Scientist: The target is IspD, the 2-C-methyl-D-erythritol 4-phosphate cytidylyltransferase of Wigglesworthia glossinidia brevipalpis: MINHPEIIVIFPAAGIGKRMGYKYPKQYIKIKNKTILEHSISLFIDKIYVKKILIAINKKDYWFNKLSILKNKKINIVIGGKSRTESVISALKFVSKVDWVLVHDAVRPCLHKNDLNKLLKVINISPFGAILAAPIYDTVKKSYGNFISHTIKRNKLWRALTPQLFNLKILINCLKIITSKGEIITDESSALEKCGYKLNLVHGRSDNIKITYPEDLNFANFFINNIKE

The starting design is an antibody Fv: VH: QVQLVQSGAEVKKPGSSVKVSCKASGGTFSEYAMHWVRQAPGQGLEWIGYIIPIFGTAEYNQKFKDKATITADESTNTAYMELSSLRSEDTAVYYCAREGYESSGYLFDYWGQGTLVTVSS VL: DIQMTQSPSTLSASVGDRVTITCSASSSISDMHWYQQKPGKAPKLLIYAASSLESGVPARFSGSGSGTEFTLTISSLQPDDFATYYCQQYNSYPYTFGQGTKVEVK

Predicted structure:
Amino acid sequence: MINHPEIIVIFPAAGIGKRMGYKYPKQYIKIKNKTILEHSISLFIDKIYVKKILIAINKKDYWFNKLSILKNKKINIVIGGKSRTESVISALKFVSKVDWVLVHDAVRPCLHKNDLNKLLKVINISPFGAILAAPIYDTVKKSYGNFISHTIKRNKLWRALTPQLFNLKILINCLKIITSKGEIITDESSALEKCGYKLNLVHGRSDNIKITYPEDLNFANFFINNIKE
Amino acid sequence: QVQLVQSGAEVKKPGSSVKVSCKASGGTFSEYAMHWVRQAPGQGLEWIGYIIPIFGTAEYNQKFKDKATITADESTNTAYMELSSLRSEDTAVYYCAREGYESSGYLFDYWGQGTLVTVSS
Amino acid sequence: DIQMTQSPSTLSASVGDRVTITCSASSSISDMHWYQQKPGKAPKLLIYAASSLESGVPARFSGSGSGTEFTLTISSLQPDDFATYYCQQYNSYPYTFGQGTKVEVK
Repeated sequence: MINHPEIIVIFPAAGIGKRMGYKYPKQYIKIKNKTILEHSISLFIDKIYVKKILIAINKKDYWFNKLSILKNKKINIVIGGKSRTESVISALKFVSKVDWVLVHDAVRPCLHKNDLNKLLKVINISPFGAILAAPIYDTVKKSYGNFISHTIKRNKLWRALTPQLFNLKILINCLKIITSKGEIITDESSALEKCGYKLNLVHGRSDNIKITYPEDLNFANFFINNIKE
Repeated sequence: QVQLVQSGAEVKKPGSSVKVSCKASGGTFSEYAMHWVRQAPGQGLEWIGYIIPIFGTAEYNQKFKDKATITADESTNTAYMELSSLRSEDTAVYYCAREGYESSGYLFDYWGQGTLVTVSS
Repeated sequence: DIQMTQSPSTLSASVGDRVTITCSASSSISDMHWYQQKPGKAPKLLIYAASSLESGVPARFSGSGSGTEFTLTISSLQPDDFATYYCQQYNSYPYTFGQGTKVEVK
């Protein structure tokens, strides 16, 4: 057993990506001869403090086992669920002997190592965790059907990014409580919020994009080139 | 290319302390473990402990727990080891070594040149 | 603590010889390394994970073994290979080294 401070990274990757219009899950689209999934994992694989990488895939995923690079000894597969949260819960069943977990989107291939390092430093100042986030600069509107309902004050609003860092025991307990109450949450940090834990916001880069629409592929291609240069 | 450059040789009296530095250049510092290893004259290598600068806390070989204090300064890419209550048995060359992960293994991929600490009256 | 015991302590050899150094662990380990050290110099990594050759290390060096018994082999000794060699367990803290094997000119 390696005795370094050790972190397990969870990638929920069971989604189909309907907004991209592809026949197969969007995380398997290639940019520069690597899949988006591989780009999203690559920053973590060589980190000495990463003990294991858990990738939650769809039960009917026929693409993952064709990725030879993902046969790295740190990479482990679990079967995910119908939602992001269910996929994370499934992965957590295989997490032990660490104090901290990271959850990272399978379709955020543009993470900079300085942002990851800033996030991890929260371990020194918080028993609970943190998320990467970027400020909202555009005016935010609430809709009613196809009409504007009203403007939401953007002051103190942030876009939630990943990775997100959580104390393992607290995350497991909060997800257990939330699911036992039947509550709907939008991300894992919401579970800690609903349980009354204060999570840190860590200011991350705006180019840490989540590939959601076809045009995001052009942005990702550009940002990946700049990281590699 | 990564280089680890250590502070110069020290001559110390028994009971005093010494602080050895190890400055990293040519690569990233904060995400790697910096280890300290000593070698007494005519003897083999002994592992002292390590720090990963991001986390800020050090781990120690039990033998050195009350002797050594390991710290890091990310703003200068420098790791430090302070030895306290020096005795003649602490005379040794002290090395820093960077630990990384490559393929399927952890390894010490770069070493400093060593710092001779001599403890004599 | 896992103790690492090397054999032999000193080995006299000529250029061209096949050289074998052994290292015994006091309990089963899954990770260990070999280092070369020349006088006045820091140790240099040769073999990691028992058998993986570090970048830039000549192919005449090889490592083998598992469990408690490990071997470093130099297939044809060269003048640059006269040095002291250390094994190190990398399985658990505290990391421990063998006593060293000095390979010297016959």

How does it sit?

Colleague: Every structure and effect here is computed by prediction, not measured. Numbering is sequential along each chain; H: and L: mark the heavy and light chains, and unprefixed residues are the target's. CDR-H2 lies against H4, P5, I48, Y49 and the helix carrying L120. CDR-H1 meets K47 and K113, CDR-H3 reaches D46, I48, K73 and K74, and framework H:E74 pairs with K121.

Scientist: Take H:I54→L, H:E99→Q and L:Y90→H. The isoleucine rests on Y49, N117, L120 and K121, the glutamate grazes I48, and the tyrosine has no lasting contact. Would this mutant hurt the grip?

Colleague: No, predicted binding holds steady, so the start remains the incumbent. Leucine, similarly sized and hydrophobic, keeps the same neighbours. H:Q99 and H:Y50 settle against I48, H:Y32 meets D46, and H:T57 hydrogen-bonds to the H4 backbone, without net benefit.

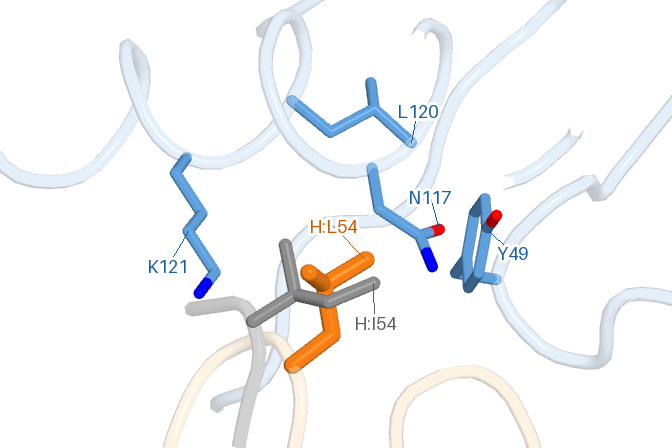
H:I54→L beside Y49, N117, L120 and K121, with the old side chain gray, the new orange and target residues blue. Each close-up shows one of several predicted models, with close polar atoms joined by dashes; a bond that most other predictions lack is treated as absent in the text.

Scientist: Would H:E31→D, H:F55→W and H:S104→E help or hurt? The old residues touch K47, P5 with Y49, and K73, respectively.

Colleague: Neither, really, in the prediction; the incumbent stays. Aspartate forms a salt bridge with K47, tryptophan extends to I7, L120 and I123, and glutamate simply leans on K73. The contacts don't explain why nothing improves.

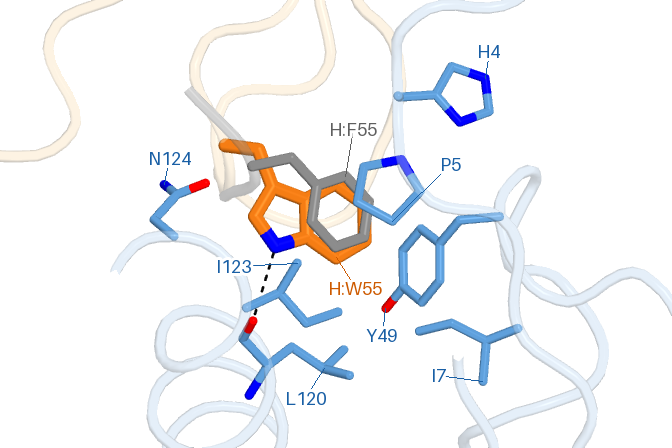
H:F55→W among P5, I7, Y49, L120 and I123.

Scientist: H:E31→D with H:E102→T changes the glutamate against K47 and a CDR-H3 glutamate without stable contacts. Would dropping this mutant mean missing a better binder?

Colleague: Yes, it is predicted to bind better and becomes the incumbent. H:D31 bridges to K47, H:Y32 meets D46, and H:Y101 gains I45. The shorter acid may suit the lysine, but that bridge brings no net gain in the previous mutant, so removing the charge at H:102 may matter too.

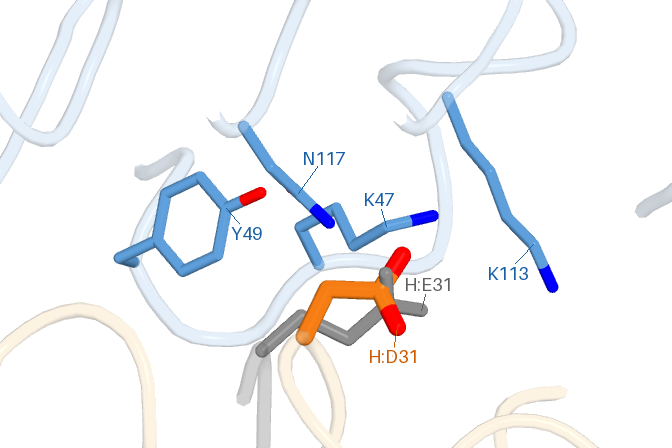
H:E31→D near K47, Y49, K113 and N117.

Scientist: Consider H:T28→N, H:D31→W, H:E59→Q and H:Y106→V. Threonine touches K113 and aspartate pairs with K47. Glutamate hydrogen-bonds to the backbone of N3 and H4, while tyrosine covers I48 and bonds to K74 and the K47 backbone. Does the binder hold on any differently?

Colleague: Yes, its predicted hold falls sharply, and no reliable pose emerges. Disturbing several polar anchors together is a plausible cause.

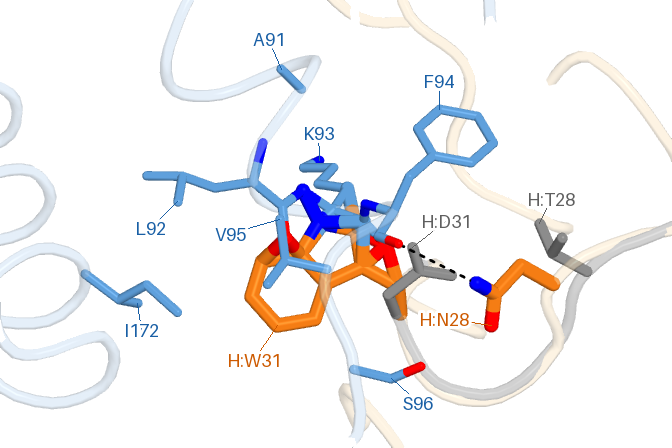
H:D31→W and H:T28→N near K93, F94 and V95, with the old binder overlaid on the new pose.

Scientist: Would H:F55→N, H:E59→L, H:Y106→V and L:Y95→F hurt the grip? Phenylalanine sits on P5, Y49 and L120, H:E59 and H:Y106 make those same hydrogen bonds, and L:Y95 has no regular partner.

Colleague: Yes, predicted binding weakens greatly, and placement is uncertain. Both this mutant and the previous one replace H:E59 and H:Y106, which implicates them without separating them. Asparagine may also suit the hydrophobic patch poorly.

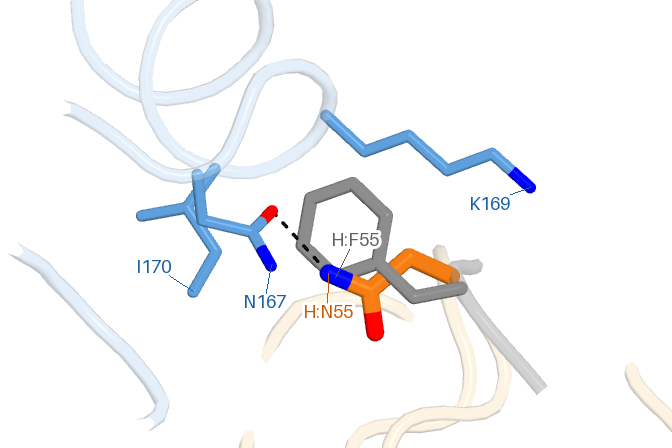
H:F55→N near N167, K169 and I170, with the old binder overlaid on the new pose.

Scientist: Would H:T102→E, H:S103→F and H:S104→E help or hurt? The threonine has no stable contact; both serines brush K73, and H:S103 also N72.

Colleague: Hurt, badly, by prediction. With no dependable pose, I can only infer that added bulk and charge unsettle CDR-H3.

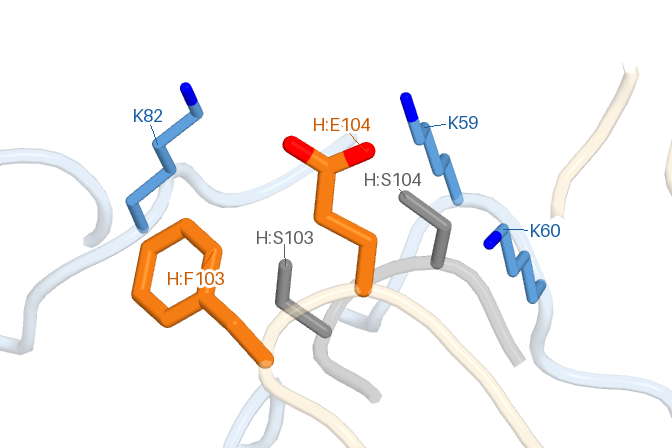
H:S104→E and H:S103→F near K59, K60 and K82, with the old binder overlaid on the new pose.

Scientist: In H:T102→E, H:S104→E and L:N91→Y, only the serine starts with a contact, a faint one to K73. Would skipping this mutant cost us a better binder?

Colleague: No, drop it; predicted binding declines. H:E104 gains a salt bridge with K73, but H:Y101 loses I45. Restoring H:E102 may undo the earlier gain, though it isn't isolated here.

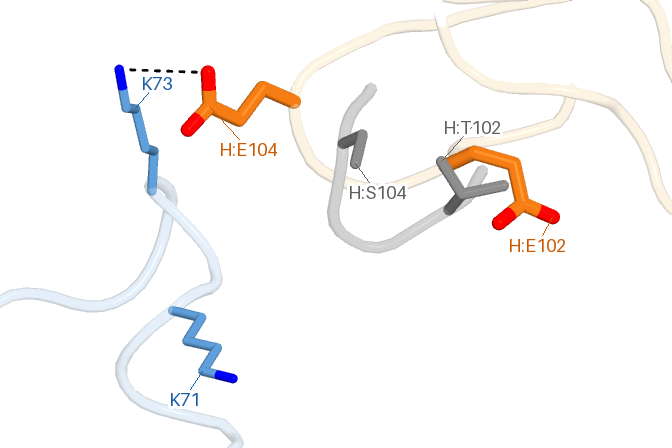
H:S104→E and H:T102→E beside K71 and K73.

Scientist: Suppose we swap in H:I54→L, H:T57→I, H:S103→G and H:G105→E. Isoleucine lies between Y49 and the L120 helix, threonine skims N3 and H4, serine skims N72 and K73, and glycine has no partner. Does the hold change?

Colleague: Yes, it is predicted to hold better, and this becomes the incumbent. H:I57 packs against N3 and H4, H:E59 adds a hydrogen bond to N3, and H:E105 forms a salt bridge with K73. Leucine keeps the same neighbours, H:G103 makes no lasting contact, and H:F55 loses L120. Closer N-terminal packing and the charge pair could both contribute.

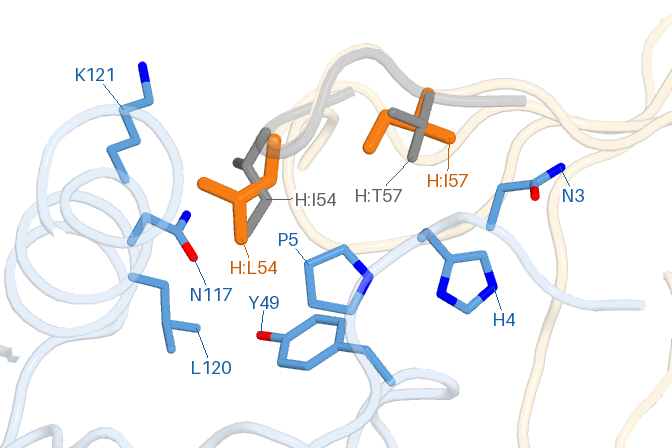
H:I54→L and H:T57→I with N3, H4, Y49, L120 and K121.

Scientist: H:S104 now just brushes N72 and K73. Would H:S104→T alone hurt the grip?

Colleague: Yes, modelled binding drops steeply and the pose becomes unreliable. Those faint contacts don't explain it. Larger glutamate can keep a pose here in earlier backgrounds, so threonine's branching near the backbone may matter more than size.

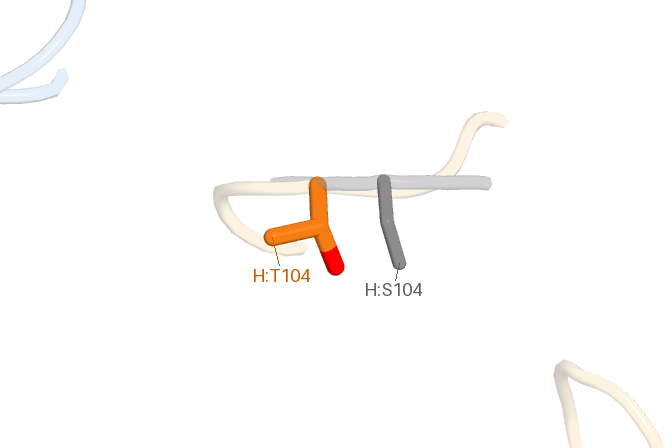
H:S104→T, with the old binder overlaid on the new pose and no target residue close enough to draw.

Scientist: Would H:E99→Q with H:L107→A help or hurt? Both are in CDR-H3; glutamate rests on I48, and leucine has no steady partner on the target.

Colleague: Hurt, the prediction says. Glutamine only grazes I48, and alanine adds no contact. Trimming leucine might remove internal support for the loop, but either substitution could be responsible.

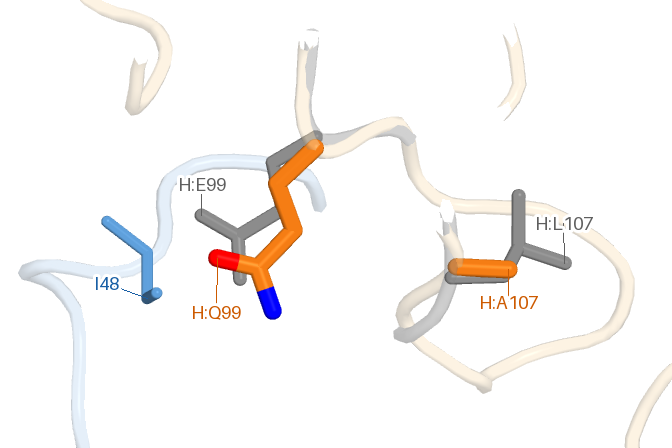
H:E99→Q and H:L107→A with I48.

Scientist: Then there is H:E99→Q, H:G100→S, H:T102→R and L:S30→D. Glutamate rests on I48, the CDR-L1 serine grazes K73, and the others lack stable contacts. Would dropping it mean missing a better binder?

Colleague: Yes, keep it as the incumbent; predicted binding improves. Glutamine only brushes I48, and the other new residues make no lasting contact. Elsewhere H:A33 gains I48 and H:F55 regains L120, while H:Y106 loses its packing against K74. The benefit may be indirect, through loop shape. H:E99→Q appears in neutral, worse and better mutants, so it earns no individual credit.

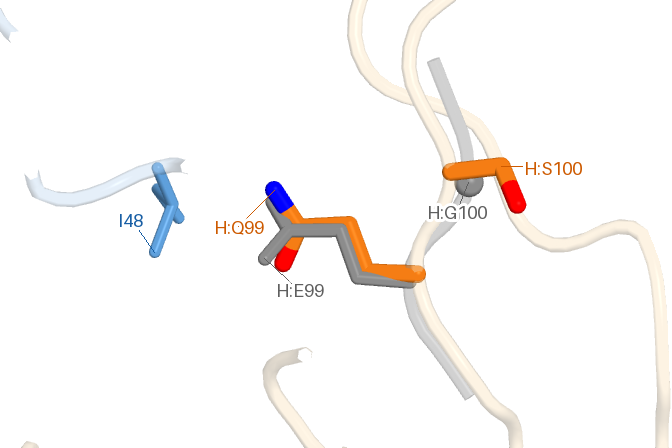
H:E99→Q and H:G100→S with I48.

Scientist: With H:E59→Y, H:R102→T and L:Y90→H, does the binder hold differently? Only the glutamate engages the target, lying along I2, N3 and H4 and hydrogen-bonding to the latter two.

Colleague: Yes, it loses much of its predicted hold and has no trustworthy pose. H:T102 and L:H90 are tolerated in earlier mutants, so suspicion falls on losing the glutamate's hydrogen bonds.

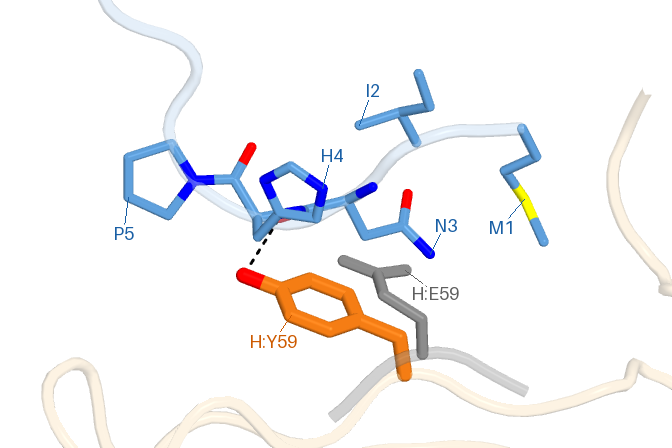
H:E59→Y beside M1, I2, N3, H4 and P5.

Scientist: Would H:Y32→K with H:L54→Y hurt the grip? H:Y32 packs against and hydrogen-bonds to D46; leucine touches Y49, N117, L120 and K121.

Colleague: Yes, computed binding is far weaker, with placement unresolved. Lysine may not reproduce the ring's fit against D46, or tyrosine may overcrowd the leucine's niche.

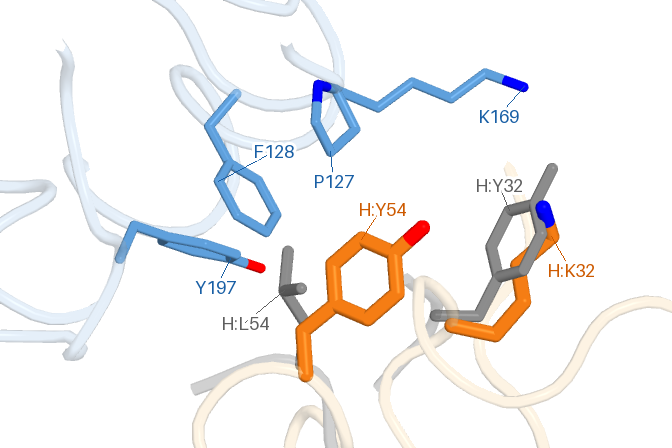
H:L54→Y and H:Y32→K near P127, F128, K169 and Y197, with the old binder overlaid on the new pose.

Scientist: Would L:A49→S help or hurt? That CDR-L2 alanine has no consistent target contact.

Colleague: Neither, really; predicted binding is similar and the incumbent stays. Serine also finds no partner, probably why it matters little, although H:T28 gains a hydrogen bond to E229 and H:Y32 meets K47.

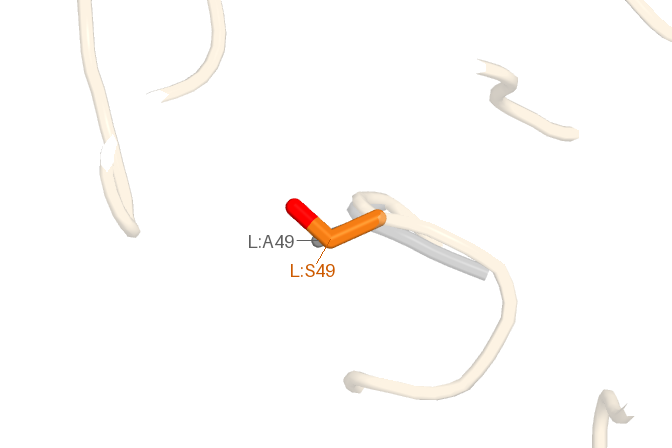
L:A49→S, with no target residue close enough to draw.

Scientist: Which design is best overall?

Colleague: The one carrying H:E31→D, H:I54→L, H:T57→I, H:E99→Q, H:G100→S, H:E102→R, H:S103→G, H:G105→E and L:S30→D. It is predicted to bind far better than the start, with moderate confidence in its interface: VH: QVQLVQSGAEVKKPGSSVKVSCKASGGTFSDYAMHWVRQAPGQGLEWIGYIIPLFGIAEYNQKFKDKATITADESTNTAYMELSSLRSEDTAVYYCARQSYRGSEYLFDYWGQGTLVTVSS VL: DIQMTQSPSTLSASVGDRVTITCSASSSIDDMHWYQQKPGKAPKLLIYAASSLESGVPARFSGSGSGTEFTLTISSLQPDDFATYYCQQYNSYPYTFGQGTKVEVK

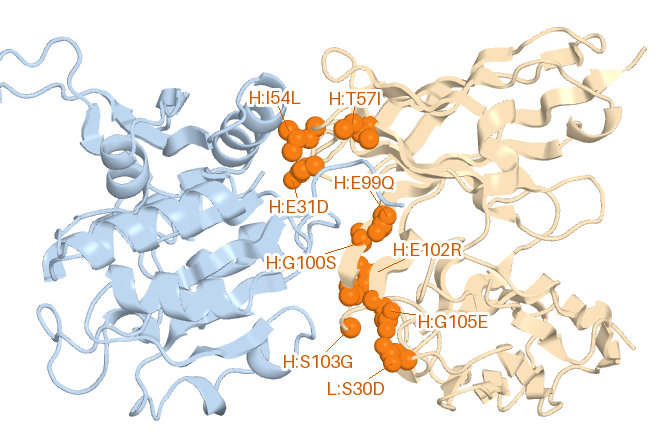
The whole final complex, target pale blue and binder pale orange, with side chains that differ from the start as orange spheres.

Scientist: So what does this target want?

Colleague: The predictions favor hydrophobic packing bordered by well-placed acids. Aliphatic H:I52 and H:L54 and aromatic H:F55 cover the surface around Y49, while H:Y50, H:I57 and hydrogen-bonding H:E59 hold the N-terminal segment. H:D31 pairs with K47 and K113, H:E74 with K121, and H:E105 with K73. Tyrosines H:Y32, H:Y101 and H:Y106 supply rings and hydrogen bonds around D46, I48, N72 and K74.

They disfavor threonine at H:104 and, on evidence from combined substitutions, replacing H:E59, H:Y106 or H:Y32, putting bulky aromatics at H:31, H:54 or H:103, and returning an acid to H:102. An extra salt bridge alone doesn't guarantee better predicted binding.